# Antibody Fv replacements against a YCII-related domain protein

The target was a YCII-related domain-containing protein from Pseudomonadota.

Target sequence: MHIIFLRFGSNRAQASEHAAAHLQWIQQGISSGVFLLAGSLDQAQGGVVLATGIDRAEIERVVAEDPFVAHGIVDAEIRSITPARMAEGMAALLRDVDESAAAG

Starting Fv, numbered sequentially along each chain: VH: EVQLVQSGAEVKKPGSSVKVSCKASGGTFSNYAYSWVRQAPGQGLEWMGGIFPLLGTTNYAQKFQGRVTITADESTSTAYMELSSLRSEDTAVYYCARGHLRFLSPISWGQGTLVTVSS VL: NFMLTQPHSVSESPGKTVTISCTRSSGKIWWYPVYWYQQRPGSAPTTVIYRSRTRASGVPDRFSGSIDSSSNSASLTISGLKTEDEADYYCQSSDNPGYILVFGGGTKLTVL

Here is the predicted structure of the unmutated complex.
Amino acid sequence: MHIIFLRFGSNRAQASEHAAAHLQWIQQGISSGVFLLAGSLDQAQGGVVLATGIDRAEIERVVAEDPFVAHGIVDAEIRSITPARMAEGMAALLRDVDESAAAG
Amino acid sequence: EVQLVQSGAEVKKPGSSVKVSCKASGGTFSNYAYSWVRQAPGQGLEWMGGIFPLLGTTNYAQKFQGRVTITADESTSTAYMELSSLRSEDTAVYYCARGHLRFLSPISWGQGTLVTVSS
Amino acid sequence: NFMLTQPHSVSESPGKTVTISCTRSSGKIWWYPVYWYQQRPGSAPTTVIYRSRTRASGVPDRFSGSIDSSSNSASLTISGLKTEDEADYYCQSSDNPGYILVFGGGTKLTVL
């Protein structure tokens, strides 16, 4: 599972110019099933994406294709984690956890 | 742990319909997606469609649109595939398969159901 | 609206390594997780690799999956070949909305 922070960087002023392409990138991620959630950070600091279903090398390529990343509108930080304990129902969403080790 | 048990072999006449069942065990039924995949004799695997029982949404391969109906019954943990207007070309082994909640891609496979269409 | 292309057959000797390719005709393959299935004659398919690289439970570590971005392809690699590895192998991926599945044509692996 990957937690992707997309914090506004030096070219933030260009965001409106690339907003439609950025939204298409988000929609592709949701449609492909790679993105679980995309949302905004508080106080307009940028966005966050939760992703699963591909490994670190692939998610780095996916993130590099974000028009906001490519144009320096946001700086990306990817935190890869192995989920170990989770609320009821979350294991089916993530599928990054060994089914025999999933705790209830 | 996961088992997908399908209904038995069927022999059908052209123009009729067939409904194949797939009973799932292991885990909560609605936490998974279910696909139907067929294989004609000597041929490769062909995806027909699938269902996400939690939302009740279905997706069909364009080739089968209008002839295939996929349903699910959570109370019996059973998925169904009905194929209508059968032709001899529909003679195949029909597999159900279980994926993740958000992915139709098979992880676990049923044993297969032979459907023979002959006059 | 895409195809997955596999070689029709591959062969190699016991103890050697074989690689089966799966090339996606459109869309960037790293967006669309690739699954690999093994099917022995007369049997249902079984899952070998899911999410492009992850071995299914009970699959030996001599099976591995990879992605090659430059050729827009996935590969299944089987090292230390055994005679029981002789089977048909299928790759599978999804389209852009993620709700339509496509299988490759399958590859017959012969272990000589």

All structures and binding outcomes here came from computational prediction, and none was measured.

## Step 1: heavy R102Q/F103W

With heavy R102Q/F103W, predicted binding was much weaker than for the starting design. In CDR-H3, heavy Arg102 had hydrogen-bonded to the backbone of target Gly33 and lain against target Leu36 and Leu93, while heavy Phe103 touched the same glycine. The variant could not be placed reliably. Glutamine's shorter reach or tryptophan's bulk could have been responsible.

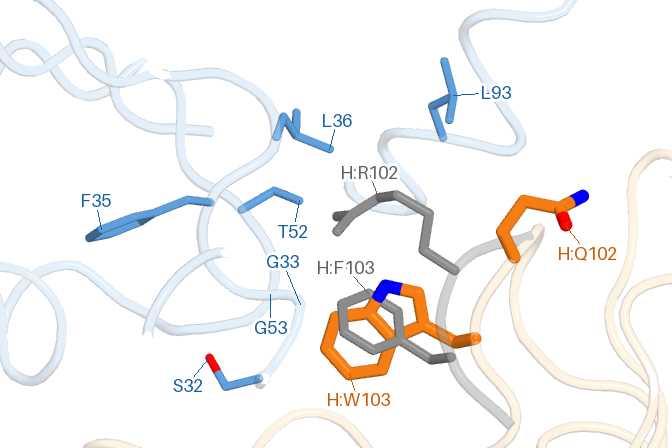
Heavy R102Q/F103W overlaid on the earlier pose near target Gly33, Leu36 and Leu93, with old side chains gray, new ones orange and target residues blue. Each close-up shows one of several predicted models, with close polar atoms joined by dashes; the text goes by what most predictions agree on, which may be fewer bonds.

## Step 2: heavy H100L

Heavy H100L was predicted to be advantageous and became the running best. The CDR-H3 histidine had touched only target Arg95, whereas leucine also reached target Asp96 and Val97. A nonpolar side chain probably suited the valine and the aliphatic stem of the arginine. Light Arg51 also settled against target Asp96.

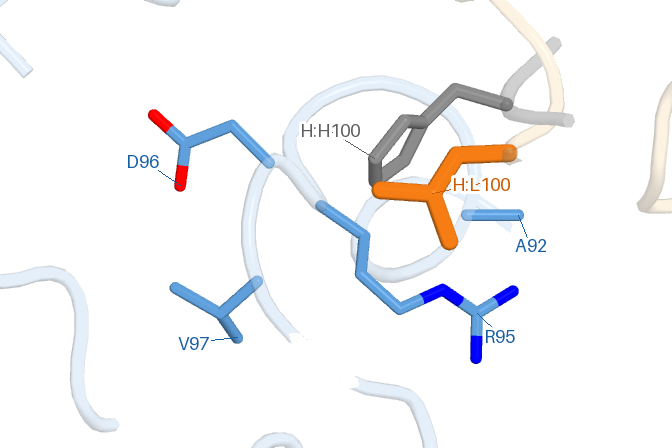
Heavy H100L beside target Arg95, Asp96 and Val97.

## Step 3: light Y32S/R53G

Light Y32S/R53G was predicted to be severely damaging. Light Arg53 in CDR-L2 had formed salt bridges with target Asp55 and Glu58, while light Tyr32 in CDR-L1 only grazed target Gln28 and Ser32. No dependable pose emerged. Removing a positive charge from an acidic patch is a plausible cause, though it was not tested alone.

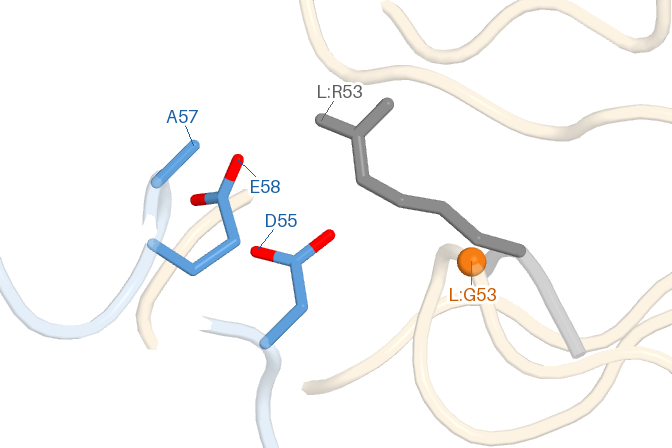
Light R53G beside target Asp55 and Glu58.

## Step 4: heavy R98S/R102F, light K28N

Heavy R98S/R102F with light K28N made predicted binding far weaker and left the pose uncertain. Heavy Arg98 had held no consistent target contact, but the other positions had. Phenylalanine could not reproduce the side-chain hydrogen bond from heavy Arg102 to target Gly33, nor could asparagine keep the salt bridge from light Lys28, in CDR-L1, to target Glu65.

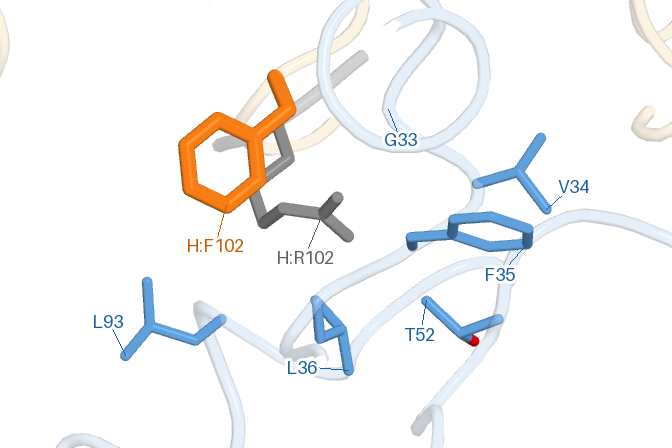
Heavy R102F overlaid on the earlier pose near target Gly33, Leu36 and Leu93.

## Step 5: light R51N

Predicted binding was weaker after light R51N. This CDR-L2 arginine had rested on target Gly53 and held target Asp96 through both a salt bridge and a backbone hydrogen bond. The short, neutral asparagine hardly reached either, suggesting that length and charge mattered here. Heavy Leu100 also lost target Val97, and light Trp30 lost target Val62.

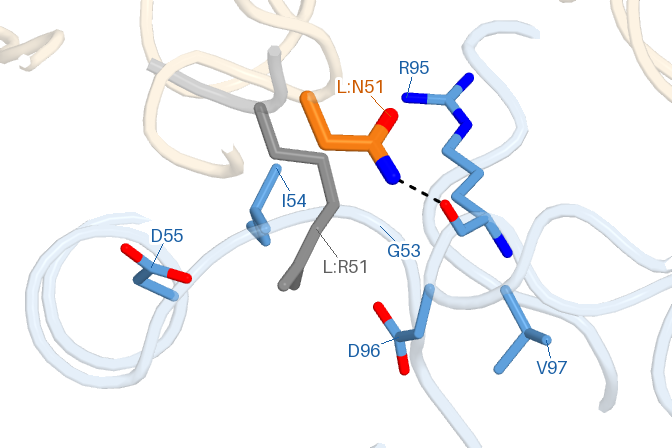
Light R51N near target Gly53, Arg95 and Asp96.

## Step 6: light Y99S

Light Y99S was predicted to be tolerated, but brought no gain and was not kept. The CDR-L3 tyrosine had only skimmed target Ile30, Ser31 and Gly33, and serine made no lasting contact. The ring apparently contributed little in this design.

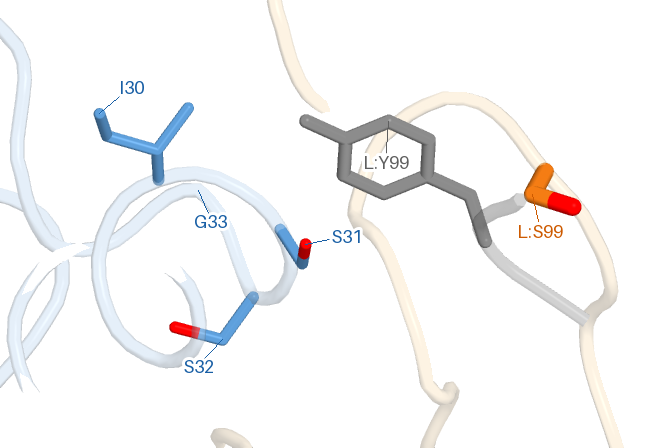
Light Y99S near target Ile30, Ser31 and Gly33.

## Step 7: heavy F103W, light P33F/R51Y

Combining heavy F103W with light P33F/R51Y was predicted to be highly damaging. Light Pro33 had sat against target Ile54, light Arg51 had paired with target Asp96, and heavy Phe103 had made only glancing contacts. Tyrosine could not keep the salt bridge, and the larger rings may have crowded the interface, but there was no trustworthy pose to check.

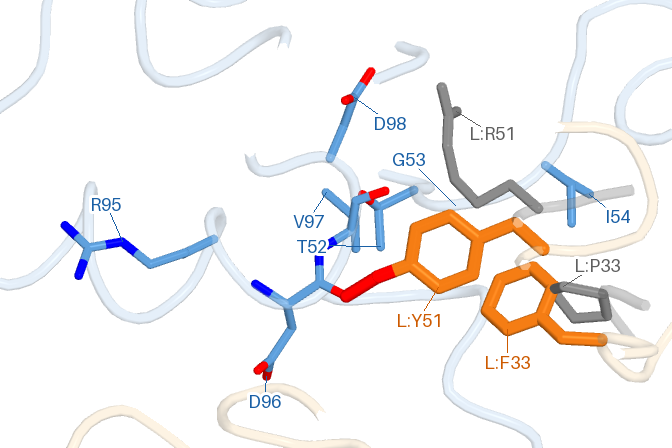
Light P33F/R51Y near target Gly53, Ile54 and Asp96.

## Step 8: light W30Y/S52N/N96S

Light W30Y/S52N/N96S gave stronger predicted binding, and all three replacements joined the running best. In CDR-L1, light Tyr30 preserved tryptophan's packing against target Glu58, Arg61, Val62 and Glu65, along with its hydrogen bond to the last. Light Asn52 came just within reach of target Glu58, and light Ser96 touched target Ser31 where asparagine had touched target Ser32. Light Lys28 lost its packing against target Glu65. These small shifts did not clearly explain the gain.

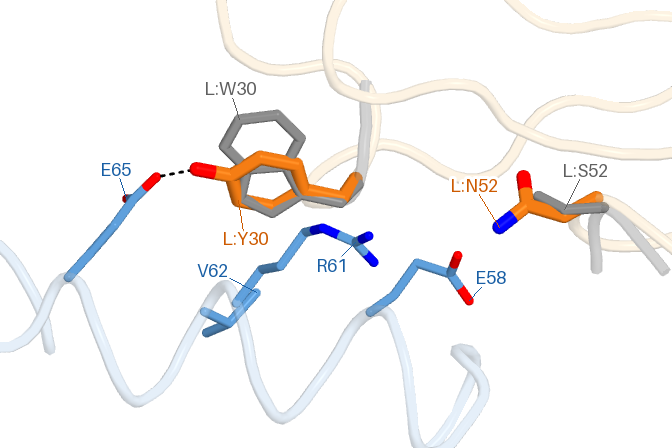
Light W30Y/S52N beside target Glu58, Arg61, Val62 and Glu65.

## Step 9: light Y32T

Light Y32T was predicted to be damaging. Tyrosine had leaned on target Ser32, whereas threonine only brushed that serine and target Ile54. New hydrogen bonds, from light Asn52 to target Glu58 and between the backbones of light Ser96 and target Ser32, apparently did not make up for the missing ring.

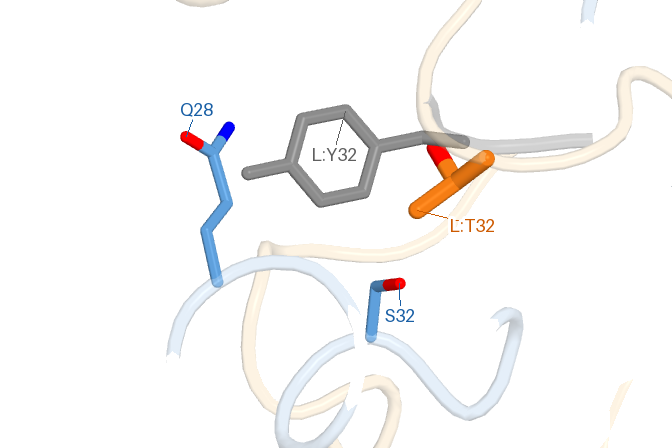
Light Y32T near target Gln28 and Ser32.

## Step 10: heavy L101G/I107Y

Predicted binding was stronger with heavy L101G/I107Y, and this CDR-H3 pair was carried forward. Heavy Tyr107 kept isoleucine's contact with target Asp98 and added a hydrogen bond. Glycine gave up leucine's packing against target Ala92 and Leu93, but neighbouring heavy Arg102 gained hydrogen bonds to target Thr52 and the backbone of target Ala92. Heavy Tyr32 also bonded to target Arg95.

Glycine may have let the loop settle differently. The gain came despite the loss of a salt bridge between heavy Arg98 and target Asp98, and of heavy Leu100's contacts with target Arg95 and Asp96.

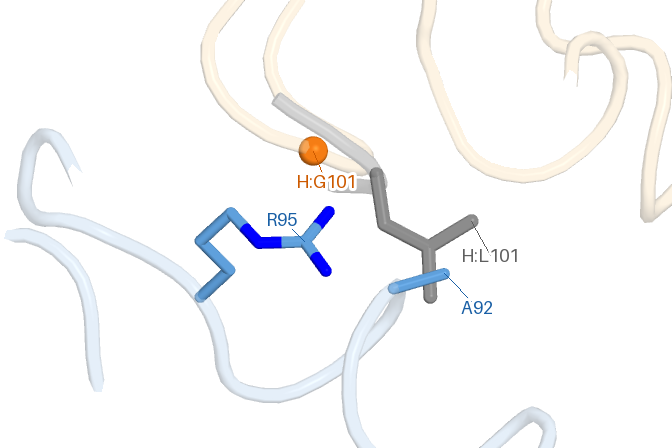
Heavy L101G near target Ala92 and Arg95, with the old binder overlaid on the new pose.

## Step 11: heavy R102M, light W31V/R53Y

Heavy R102M with light W31V/R53Y was predicted to be very damaging, and no reliable complex resulted. Light Trp31 in CDR-L1 had nestled among target Trp25, Gln28, Gly29, Val34, Phe35 and Val62 and hydrogen-bonded to target Glu65. Valine was probably too small for that site. The other replacements removed arginines that had bonded to the target backbone and to target Asp55 and Glu58, so no single cause stood out.

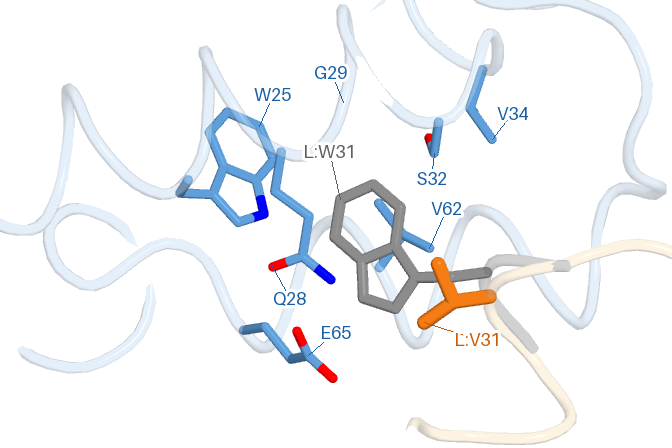
Light W31V overlaid on the earlier pose among target Trp25, Val34, Val62 and Glu65.

## Step 12: heavy Y32M/Y107F, light Y32P

After heavy Y32M/Y107F and light Y32P, predicted binding was much weaker. Each new residue still touched its former partner, but the heavy replacements lacked the tyrosine hydroxyls and lost the hydrogen bonds to target Arg95 and Asp98. Light Trp31 also lost its contact with target Trp25 and its bond to target Glu65, perhaps because the adjacent proline distorted CDR-L1.

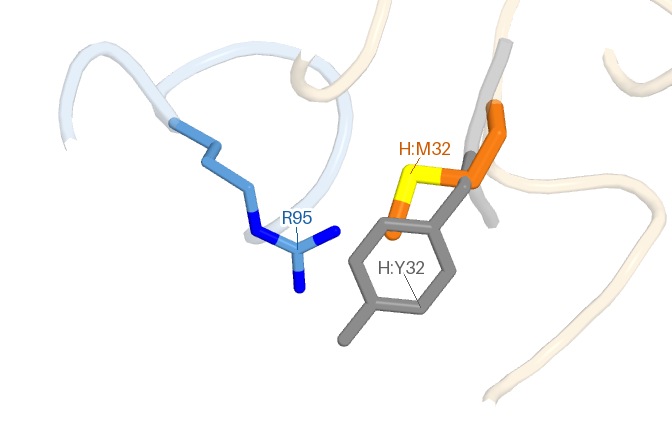
Heavy Y32M beside target Arg95.

## Step 13: heavy F52L, light Y50K

Heavy F52L with light Y50K weakened predicted binding. Heavy Phe52 in CDR-H2 had covered target Leu93, while light Tyr50 in the framework had met target Val97 and bonded to the backbone of target Asp98. Both new side chains made only faint contact, suggesting that the rings fitted these nonpolar spots better. Heavy Tyr32 also shifted from target Arg95 toward the target's C-terminal end.

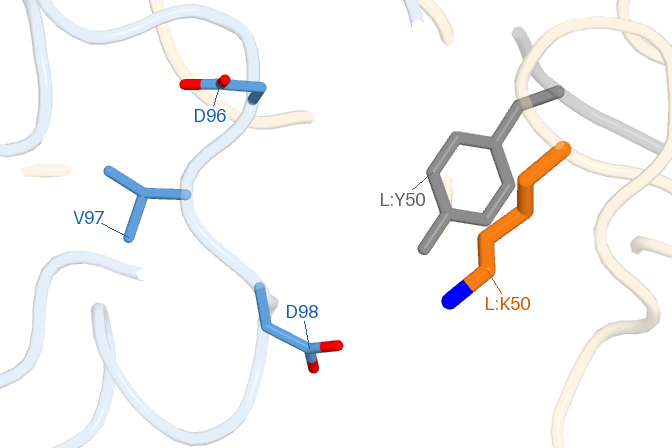
Light Y50K near target Asp96, Val97 and Asp98.

## Step 14: heavy R102P, light S96T

Heavy R102P with light S96T was predicted to be severely damaging, with no well-defined pose. Heavy Arg102 had hydrogen-bonded to target Gly33, Thr52, Ala92 and Leu93. Proline has no side-chain or backbone donor and constrains a loop, making it a likelier cause than the conservative light replacement beside target Ser31.

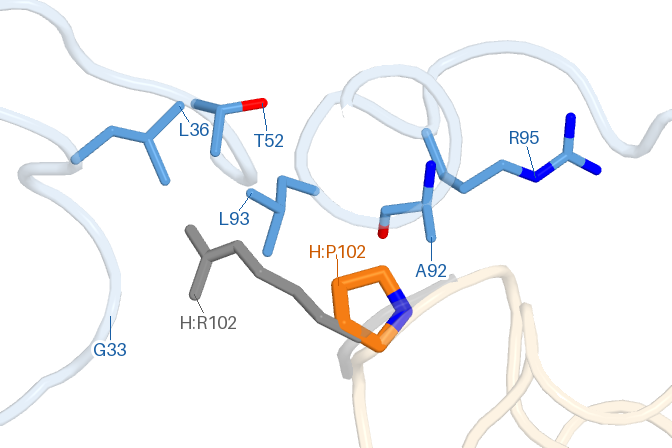
Heavy R102P near target Gly33, Thr52, Ala92 and Leu93.

## Step 15: heavy N31W/R102W

Far weaker predicted binding followed heavy N31W/R102W. Heavy Asn31 in CDR-H1 had touched target Ala92, which heavy Arg102 also engaged. The new contacts could not be established, but a rigid indole seems unlikely to reproduce arginine's spread of hydrogen bonds, and either tryptophan may have been too bulky.

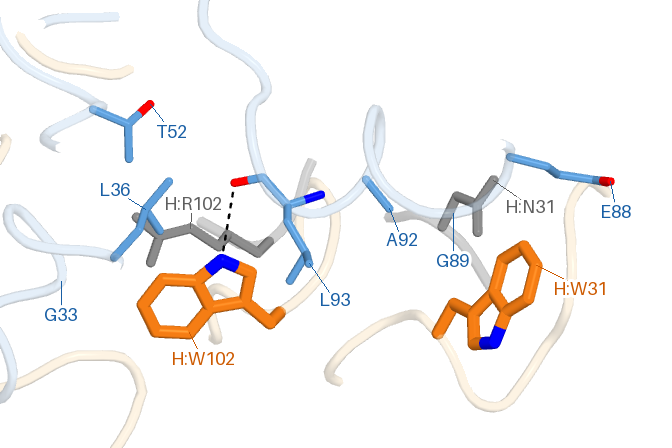
Heavy N31W/R102W near target Leu36, Thr52, Ala92 and Leu93.

## Step 16: heavy Y107K, light K28H

Heavy Y107K with light K28H was predicted to be damaging. Despite its complementary charge, lysine scarcely met target Asp98, which tyrosine had both touched and hydrogen-bonded. Heavy Arg98 regained its salt bridge to that aspartate, but heavy Tyr32 left target Arg95 and heavy Arg102 left target Leu36. Light position 28 stayed marginal to target Glu65, so the heavy replacement probably mattered more.

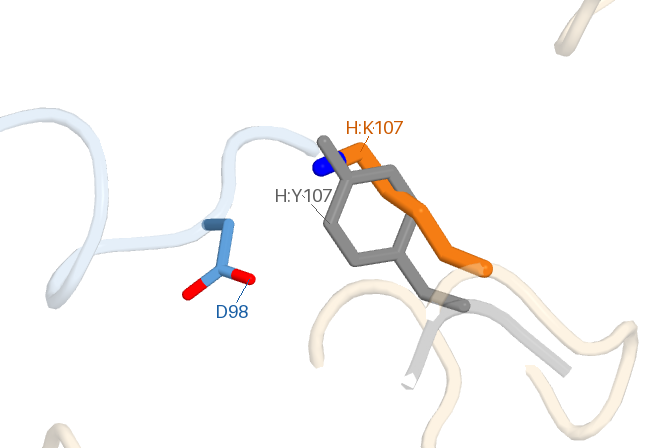
Heavy Y107K beside target Asp98.

## Step 17: heavy N31Y/F103S, light W31V

Predicted binding was much weaker for heavy N31Y/F103S with light W31V, and the pose was unresolved. Heavy Asn31 had contacted target Ala92, and heavy Phe103 target Gly53. Light Trp31 had far broader contacts, so shrinking it may have cost the most, although the replacements were not separated.

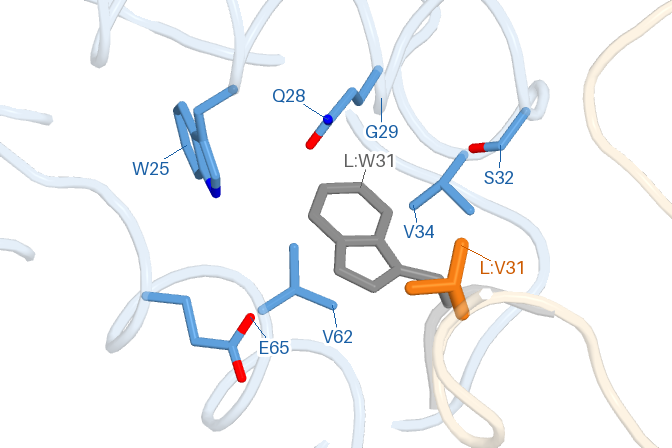
Light W31V among target Trp25, Gln28, Val62 and Glu65.

## Step 18: heavy G101L

Heavy G101L, which restored the starting residue, was predicted to be damaging. Leucine recovered the packing against target Ala92 and Leu93 that glycine lacked. However, the hydrogen bonds from heavy Tyr32 to target Arg95 and from heavy Arg102 to target Thr52 disappeared. Because heavy Tyr107 remained, this isolated a predicted benefit of glycine, probably through the positioning of its neighbours.

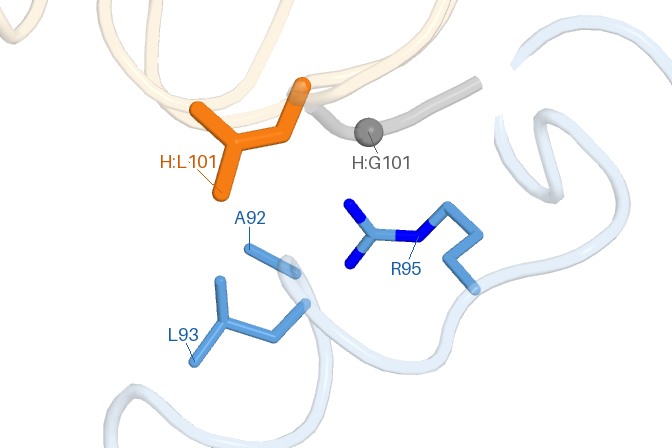
Heavy G101L near target Ala92, Leu93 and Arg95.

## The resulting design

The overall best came from step 10 and carried heavy H100L/L101G/I107Y and light W30Y/S52N/N96S. Its predicted binding was far stronger than the starting design's, and its interface was modelled with confidence.

Final Fv: VH: EVQLVQSGAEVKKPGSSVKVSCKASGGTFSNYAYSWVRQAPGQGLEWMGGIFPLLGTTNYAQKFQGRVTITADESTSTAYMELSSLRSEDTAVYYCARGLGRFLSPYSWGQGTLVTVSS VL: NFMLTQPHSVSESPGKTVTISCTRSSGKIYWYPVYWYQQRPGSAPTTVIYRNRTRASGVPDRFSGSIDSSSNSASLTISGLKTEDEADYYCQSSDSPGYILVFGGGTKLTVL

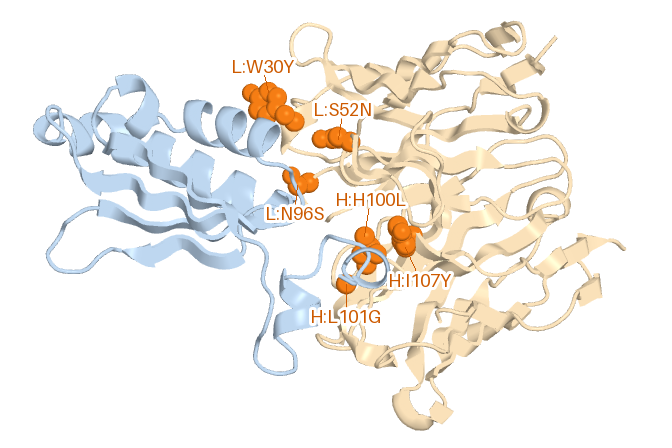
The whole final complex, with the target pale blue, the binder pale orange and side chains that differ from the start as orange spheres.

## What the predictions favored

On the heavy chain, the predictions favored Arg102, whose long side chain lay against target leucines while donating hydrogen bonds. Every variant without it fared far worse, although it was never replaced alone. They also favored a nonpolar Leu100, a small Gly101, and tyrosines at 32 and 107 that bonded to target Arg95 and Asp98.

On the light chain, they favored aromatic residues at 30 to 32 against the target's helices, with Trp31 making the broadest contacts. Light Arg51 and Arg53 supplied long, positive side chains for target Asp55, Glu58 and Asp96. Rings at light 50 and heavy 52, tested only together, appeared useful, whereas light Tyr99 was dispensable when tested.

The predictions argued against neutralizing those interface arginines, shrinking well-packed rings, or placing proline in the contact loops. They also cautioned against judging a residue by its own contacts alone, since leucine at heavy 101 touched more of the target than glycine yet gave weaker predicted binding.